The surface this nanobody covers is made of β-strand residues, a neighbouring helix and the loops around them. It belongs to a DUF2922 family protein from Bacillota, of which the sequence below may be one domain.

Target: MKVLELKFDTEIGKIVTISISDPKPNLTPDQIKTAMTAIIDSDVFHKEGYKFTAINQARIVARDVTEFDLMS

Starting nanobody: QVQLVETGGGLVQPGGSLRLSCTASGFNFSVYTMNWVRQAPGKGLEWLSGIWGLLDTTYYADSVKGRFTISRDNAKNTLYLQMNSLQPDDTAVYFCAKDRDIWVPLRGSLDGLGYWGQGTQVTVSS

In silico complex, binder last:
């Protein structure tokens, strides 16, 4: 399972994350930057009424689980 | 003010195809997740598909995966659902719906859908 985390600076100094499950493979940094810039330029607000102001970070977070059978 | 208007429903024979359209206004169309939902006669709401247009992110319910294709045209502020290989079980009212907030994950859930169209009837019958 992979999650793409898009992290934004806001006008009040908090960092807000938009998380996307199972992102398309082979997304490029340019595609991600374009999408994040569009969100900032859209004049969309966080639900508490403050704006996104800049790109902070984008990352893919993946979790791998290996389960050991200890009871057989 | 958010408005969503579905068109393209109708009567079609089993195995046939239809393309539904949803014209959107009153919000920044490209940054919100848009969804298709249906309600068959006597049944509850079923989420079918969602699209977040900024990174071509799409999700499908297992019941329609491979037969239905969600797409969008930003120049026309229009969401589409191409439906192929239609069967009588696909008979329903089909709704276009917008997520309330941009941070709502694209997860195939009715939770967080804040704005709905009036729906369009699709009938699959010989």
């Amino acid at each position: 399972m992979k999650v793409l985390e898009l992290k934004f600076d806001t006008e009040i100094g908090k960092i807000v994350t938009i998380s996307i499950s199972d992102p398309k493979p082979n997304l490029t940094p340019d595609q991600i930057k374009t999408a994040m810039t569009a969100i900032i330029d859209s004049d969309v607000f966080h639900k508490e009424g403050y704006k996104f102001t800049a790109i902070n970070q984008a990352r893919i977070v993946a979790r791998d689980v290996t389960e050991f059978d200890l009871m057989s | 003010q958010v408005q969503l208007v579905e068109t393209g429903g109708g009567l079609v024979q089993p195995g046939g195809s239809l393309r539904l359209s949803c014209t959107a206004s009153g919000f920044n169309f490209s940054v919100y997740t848009m969804n298709w939902v249906r309600q068959a006669p006597g049944k509850g709401l079923e989420w079918l598909s969602g699209i977040w247009g900024l990174l071509d992110t799409t999700y499908y319910a297992d019941s329609v995966k491979g037969r239905f294709t969600i797409s969008r045209d930003n120049a026309k502020n229009t969401l589409y659902l191409q439906m192929n290989s239609l069967q009588p079980d696909d008979t329903a009212v089909y709704f276009c719906a917008k997520d309330r907030d941009i941070w709502v994950p694209l997860r195939g859930s009715l939770d967080g859908l804040g704005y709905w169209g009036q729906g369009t009837q699709v009938t699959v019958s010989s």

Binding has not been measured: every structure and outcome here is a computed prediction. Residues are numbered sequentially along each chain, without an antibody numbering scheme.

At the start, the binder's CDR1 touches target I39 and S42 through V31. In CDR2, W52, L54 and L55 cover a largely hydrophobic patch that includes target I20, L27, A35 and I39. In CDR3, I102 meets target I18, V44 and F52. Every change is in the binder, and each mutant is built from and compared with the incumbent, the best design so far.

## Mutant 1

Does W103Y with L106S disrupt association with the target?

Prediction: No, association is about the same, and the starting design stays. Y103 keeps tryptophan's contact with target H46, trades K47 for V16 and forms a backbone hydrogen bond with target S19. Position 106 makes no lasting contact either way. A new hydrogen bond does not guarantee a gain.

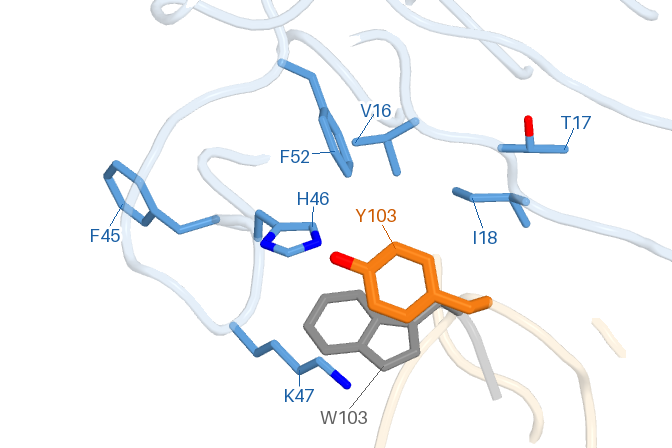
W103Y near target V16, H46 and K47, with the old side chain gray, the new one orange and target residues blue. The close-ups each come from a single predicted structure, whose polar contacts are dashed; the discussion ignores those that don't recur across predictions.

## Mutant 2

What is the verdict on W103Y, V104R and L106S: tighter, looser or the same?

Prediction: Tighter, and all three changes carry forward. Only V104R separates this from mutant 1, so arginine makes the difference, though it merely grazes target S19. Its effect may be indirect: Y103 now also hydrogen-bonds to the backbone of target K47, and binder N28 to that of target S42.

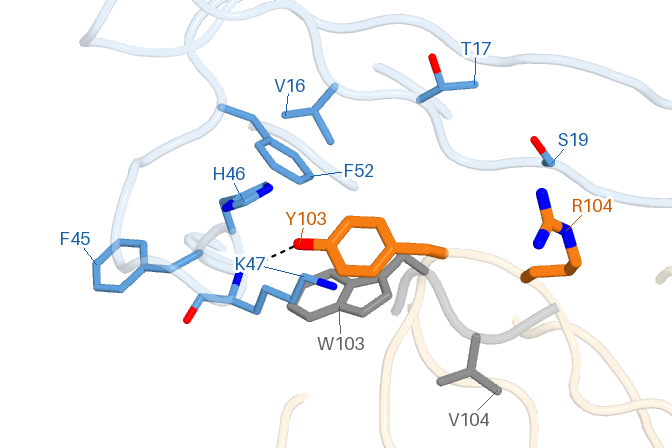
W103Y and V104R near target V16, S19, H46 and K47.

## Mutant 3

Is the T57M, Y103Q, P105N mutant going to bind worse?

Prediction: Yes, worse. M57 adds a contact with target P23, but Q103 loses tyrosine's packing and hydrogen bonds, and N105 gives up proline's contact with target I20. Polar amides probably cover these hydrophobic strand residues poorly.

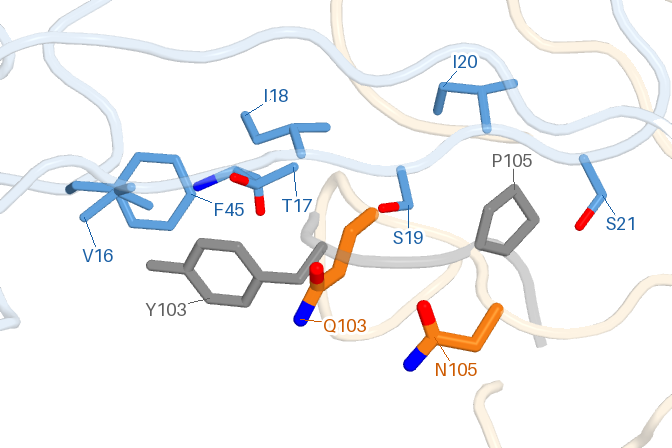
Y103Q and P105N near target V16, I18, S19 and I20.

## Mutant 4

Would you regret ordering Y103W with R104V?

Prediction: Probably; binding gets far worse. W103 returns to target H46 and K47, losing V16 and the backbone bond to S19, while V104 has no stable partner. This differs from mutant 1 only at 103, hinting that tyrosine fits the strand better.

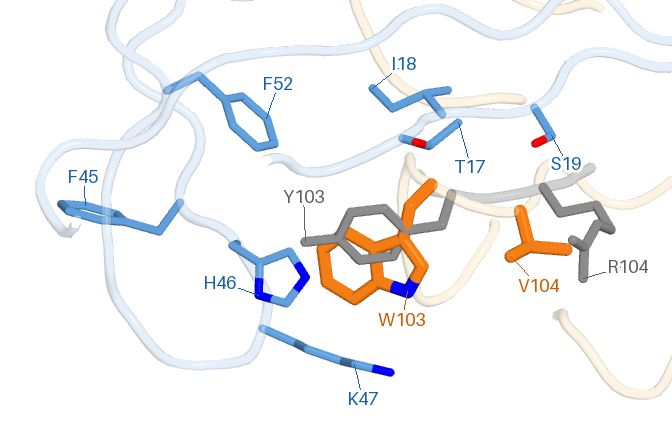
Y103W and R104V near target S19, H46 and K47.

## Mutant 5

Do N28T and P105I disrupt association?

Prediction: No, they promote it, and this becomes the incumbent. I105 keeps the contact with target I20 and pairs its backbone with target S19 and S21. Unlike proline, isoleucine has a backbone NH to donate, a plausible source of the gain. T28 may also contribute, exchanging a hydrogen bond to target S42 for packing against V44.

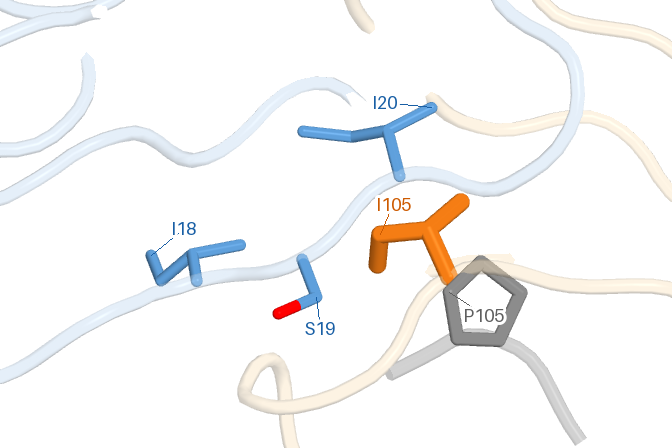
P105I beside target I18, S19 and I20.

## Mutant 6

Tighter, looser or the same with V31Y, L55G and D56F?

Prediction: Far looser. The binder cannot be placed reliably, so there are no new contacts to interpret. Glycine removes the leucine side chain that covers target L27, Q31 and A35, but the new rings at 31 and 56 could also be responsible.

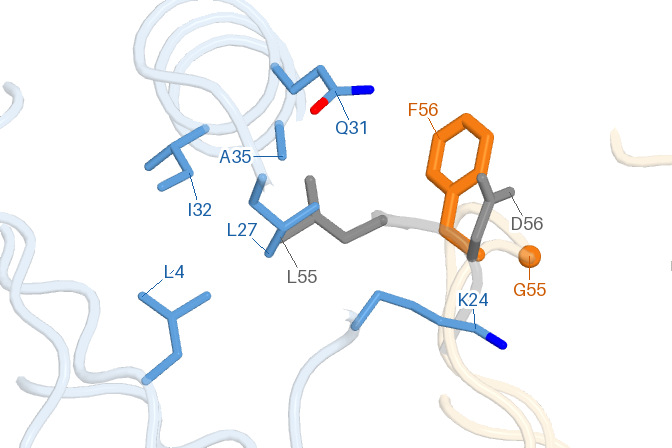
L55G and D56F, laid onto the earlier design's pose, near target K24, L27, Q31 and A35.

## Mutant 7

Will D56E with Y59K bind worse?

Prediction: Yes, far worse. E56 gains a salt bridge to target K24, and K59 gains one to target D22 while keeping the hydrogen bond to S21. Tyrosine's packing on target S21 disappears, as does binder Y103's on target F45. Exposed salt bridges compete with water and may not repay lost packing.

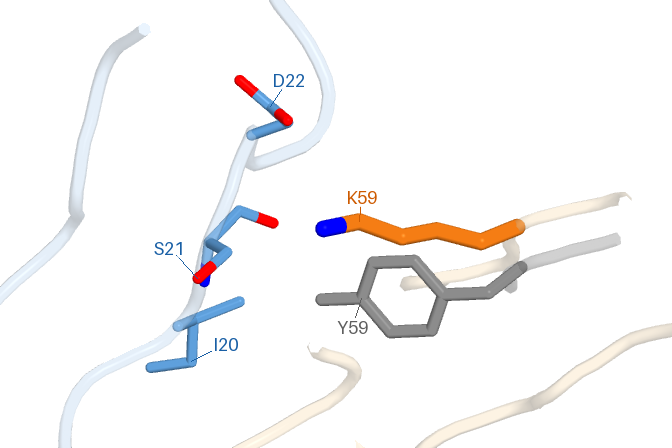
Y59K beside target I20, S21 and D22.

## Mutant 8

Is D99H with S106D an order you would regret?

Prediction: No, binding improves, and both changes join the incumbent. D106 rests against target S21, which serine only brushes, while position 99 still has no steady contact. Over in CDR1, T28 leaves target V44 to pack and hydrogen-bond with target E48. That rearrangement may matter, but neither change can take sole credit.

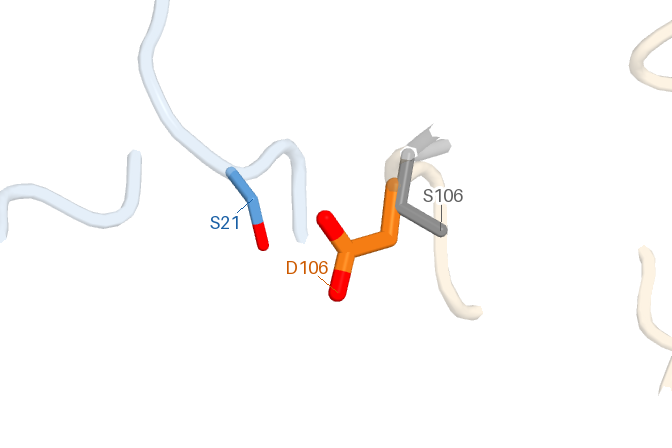
S106D beside target S21.

## Mutant 9

Does V31L with I105N disrupt association?

Prediction: Yes, association weakens. N105 retains the backbone pairing but loses the packing on target I18, suggesting that the side chain matters too. L31 shifts from target F45 and E48 toward I39, and binder T28 lets go of E48, so either change could be costly.

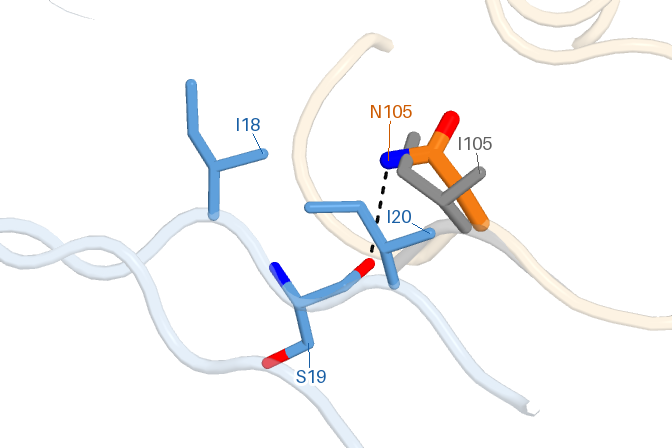
I105N beside target I18, S19 and I20.

## Mutant 10

What is your verdict on Y103S with I105E: tighter, looser or the same?

Prediction: Much looser. Both new residues hydrogen-bond to target S19, but the backbone pairing goes, along with their packing on target V16, F45, I18 and I20, and the binder shifts. A small hydroxyl and a charge seem poor substitutes for hydrophobic bulk here.

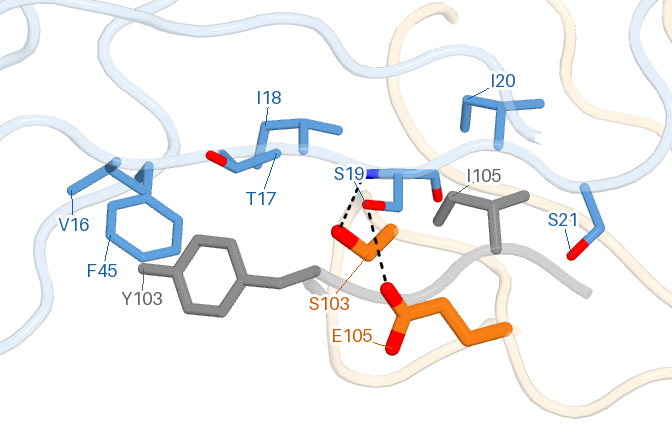
Y103S and I105E near target V16, I18, S19, I20 and F45.

## Mutant 11

Is the Y103W, I105P mutant going to bind worse?

Prediction: Yes, much worse. With these starting residues restored, the binder moves: W103 lies against target I18 and F45, and P105 scarcely reaches S19. Neither pairs with the target's backbone, consistent with their behavior in earlier designs.

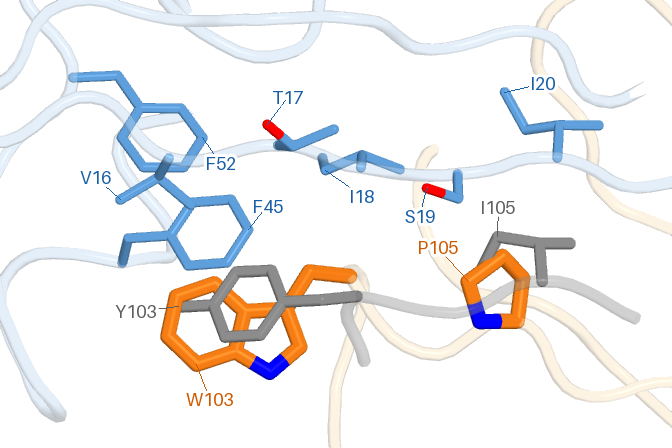
Y103W and I105P near target I18, S19 and F45.

## Mutant 12

Would you regret ordering D56G with D106S?

Prediction: Probably; binding falls sharply. G56 and S106 only skim target K24 and S21, where the aspartates sit closely, and binder T28 loses target E48. Glycine may also make CDR2 more flexible, and it removes a negative charge beside the target's lysine.

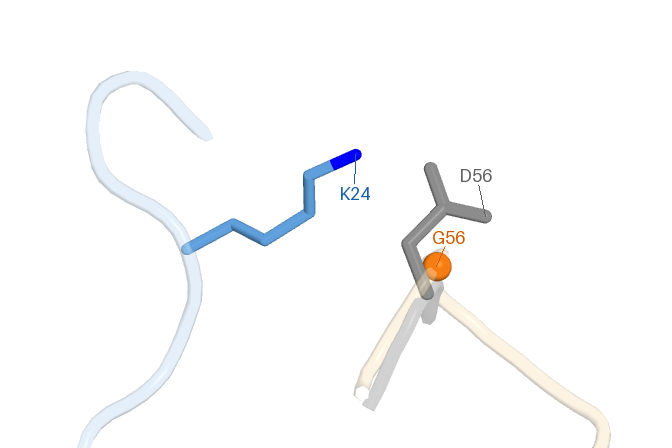
D56G beside target K24.

## Mutant 13

Do L55V and I105V disrupt association?

Prediction: Yes, severely. No reliable arrangement of the complex emerges, so the cause is uncertain. Each side chain stays hydrophobic but loses a carbon, perhaps leaving V55 short of target L27 and A35, or V105 short of target I18 and I20.

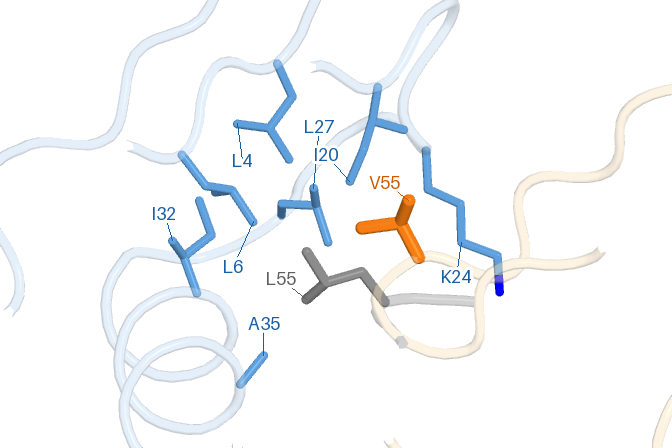
L55V near target L27, I32 and A35.

## Mutant 14

Tighter, looser or the same with S30R and D56G?

Prediction: Looser. R30 finds no lasting partner where serine grazes target V44, and G56 again nearly loses target K24. Both mutants carrying D56G decline, which casts suspicion on it, though neither tests it alone.

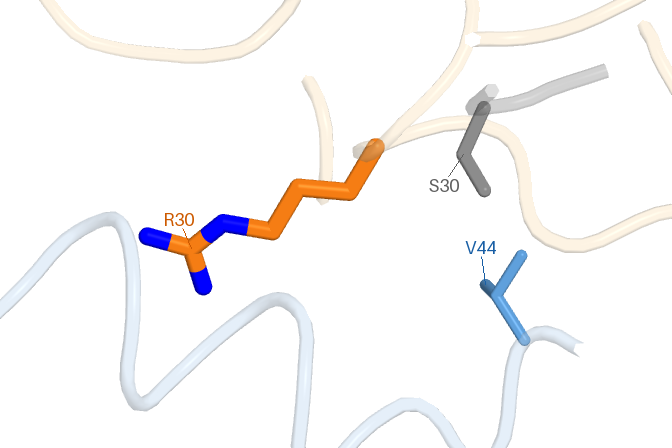
S30R near target V44.

## Mutant 15

Will T28N, S30D and Y32F together bind worse?

Prediction: Yes, worse. In the incumbent, T28 and Y32 both hydrogen-bond to target E48. F32 lacks the necessary hydroxyl, and N28 settles on target V44 instead. D30 makes no steady contact, though its charge might repel E48.

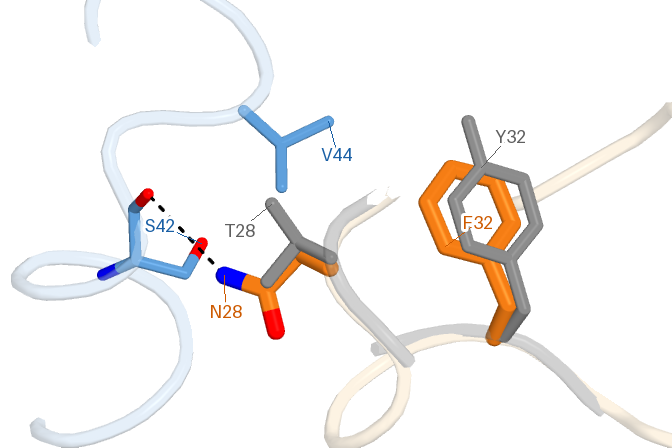
T28N and Y32F near target S42 and V44, with the old binder laid onto the new pose.

## Mutant 16

Is I102K with D106H an order you would regret?

Prediction: Probably; binding gets far worse. K102 keeps target F45 but loses E48, as does binder T28, while H106 still touches target S21. The lysine forms no salt bridge with E48, and its charge may be awkward against a phenylalanine that isoleucine suits.

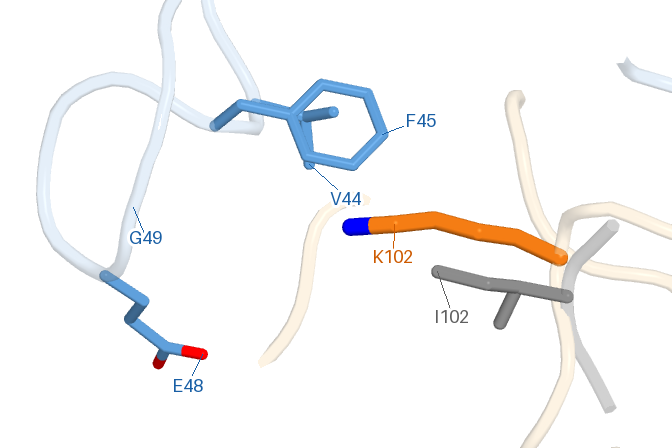
I102K near target V44, F45, E48 and G49.

## Mutant 17

Do R104L, I105N and D106F disrupt association?

Prediction: Yes, greatly. The binder shifts, and although F106 makes a backbone hydrogen bond to target S21, L104 and N105 only graze the strand. N105 keeps its backbone pairing in mutant 9, so the flanking changes probably contribute to losing it here.

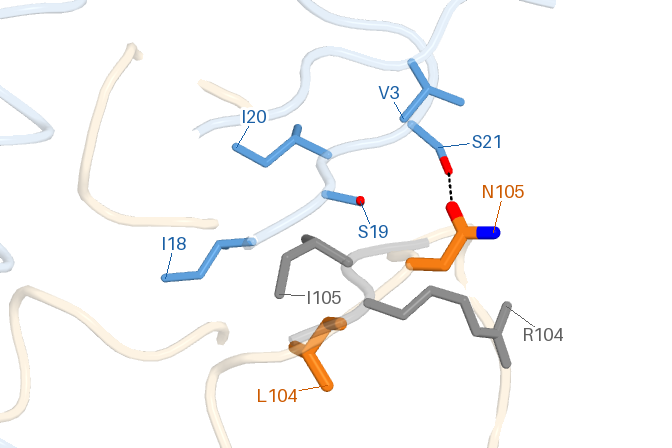
I105N and R104L near target I18, S19, I20 and S21.

## Mutant 18

What is the verdict on V31M with Y59M: tighter, looser or the same?

Prediction: Far looser. In a shifted pose, M31 leaves target V44, F45 and E48 for faint contacts with A38, I39 and S42. M59 loses both the packing and the hydrogen bond at target S21. Flexible methionine may reproduce neither valine's compact shape nor tyrosine's ring and hydroxyl.

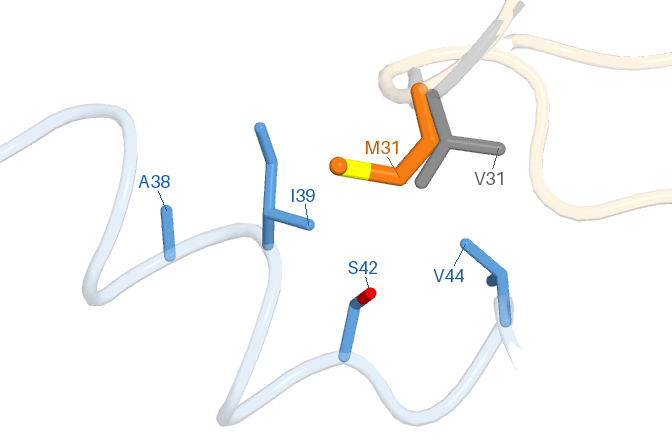
V31M near target A38, I39, S42 and V44, with the old binder laid onto the new pose.

## What this target wants

The best design is mutant 8, predicted to bind far better than the start, with a confidently modelled interface. It carries N28T, D99H, W103Y, V104R, P105I and L106D.

Final nanobody: QVQLVETGGGLVQPGGSLRLSCTASGFTFSVYTMNWVRQAPGKGLEWLSGIWGLLDTTYYADSVKGRFTISRDNAKNTLYLQMNSLQPDDTAVYFCAKHRDIYRIDRGSLDGLGYWGQGTQVTVSS

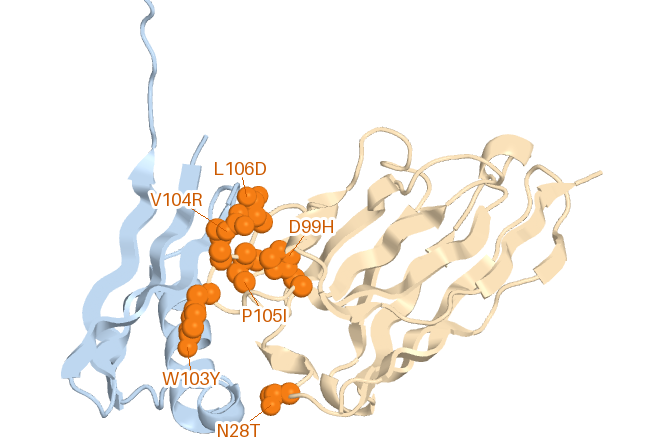
The final complex, with the target pale blue, the binder pale orange and side chains that differ from the start as orange spheres.

The predictions favor a CDR3 that pairs its backbone with target S19 and S21 while covering the hydrophobic residues nearby: tyrosine at 103 on target V16 and F45, isoleucine at 105 on target I18 and I20, and isoleucine at 102 on target F45. They also favor aspartate at 106 and, despite its scant contact, arginine at 104.

In CDR2, they favor hydrophobic W52, L54 and L55 over target I18, I20, L27, A35 and I39, with D56 beside target K24 and Y59 on target S21. In CDR1, they favor a compact V31 and hydroxyl-bearing T28 and Y32 around target E48.

Because the changes come in groups, most single-position lessons are inferences. The predictions argue against proline or polar side chains at 105, replacing the tyrosines at 32, 59 or 103, shortening 55 or 56, enlarging 31, and giving up packing to gain a salt bridge.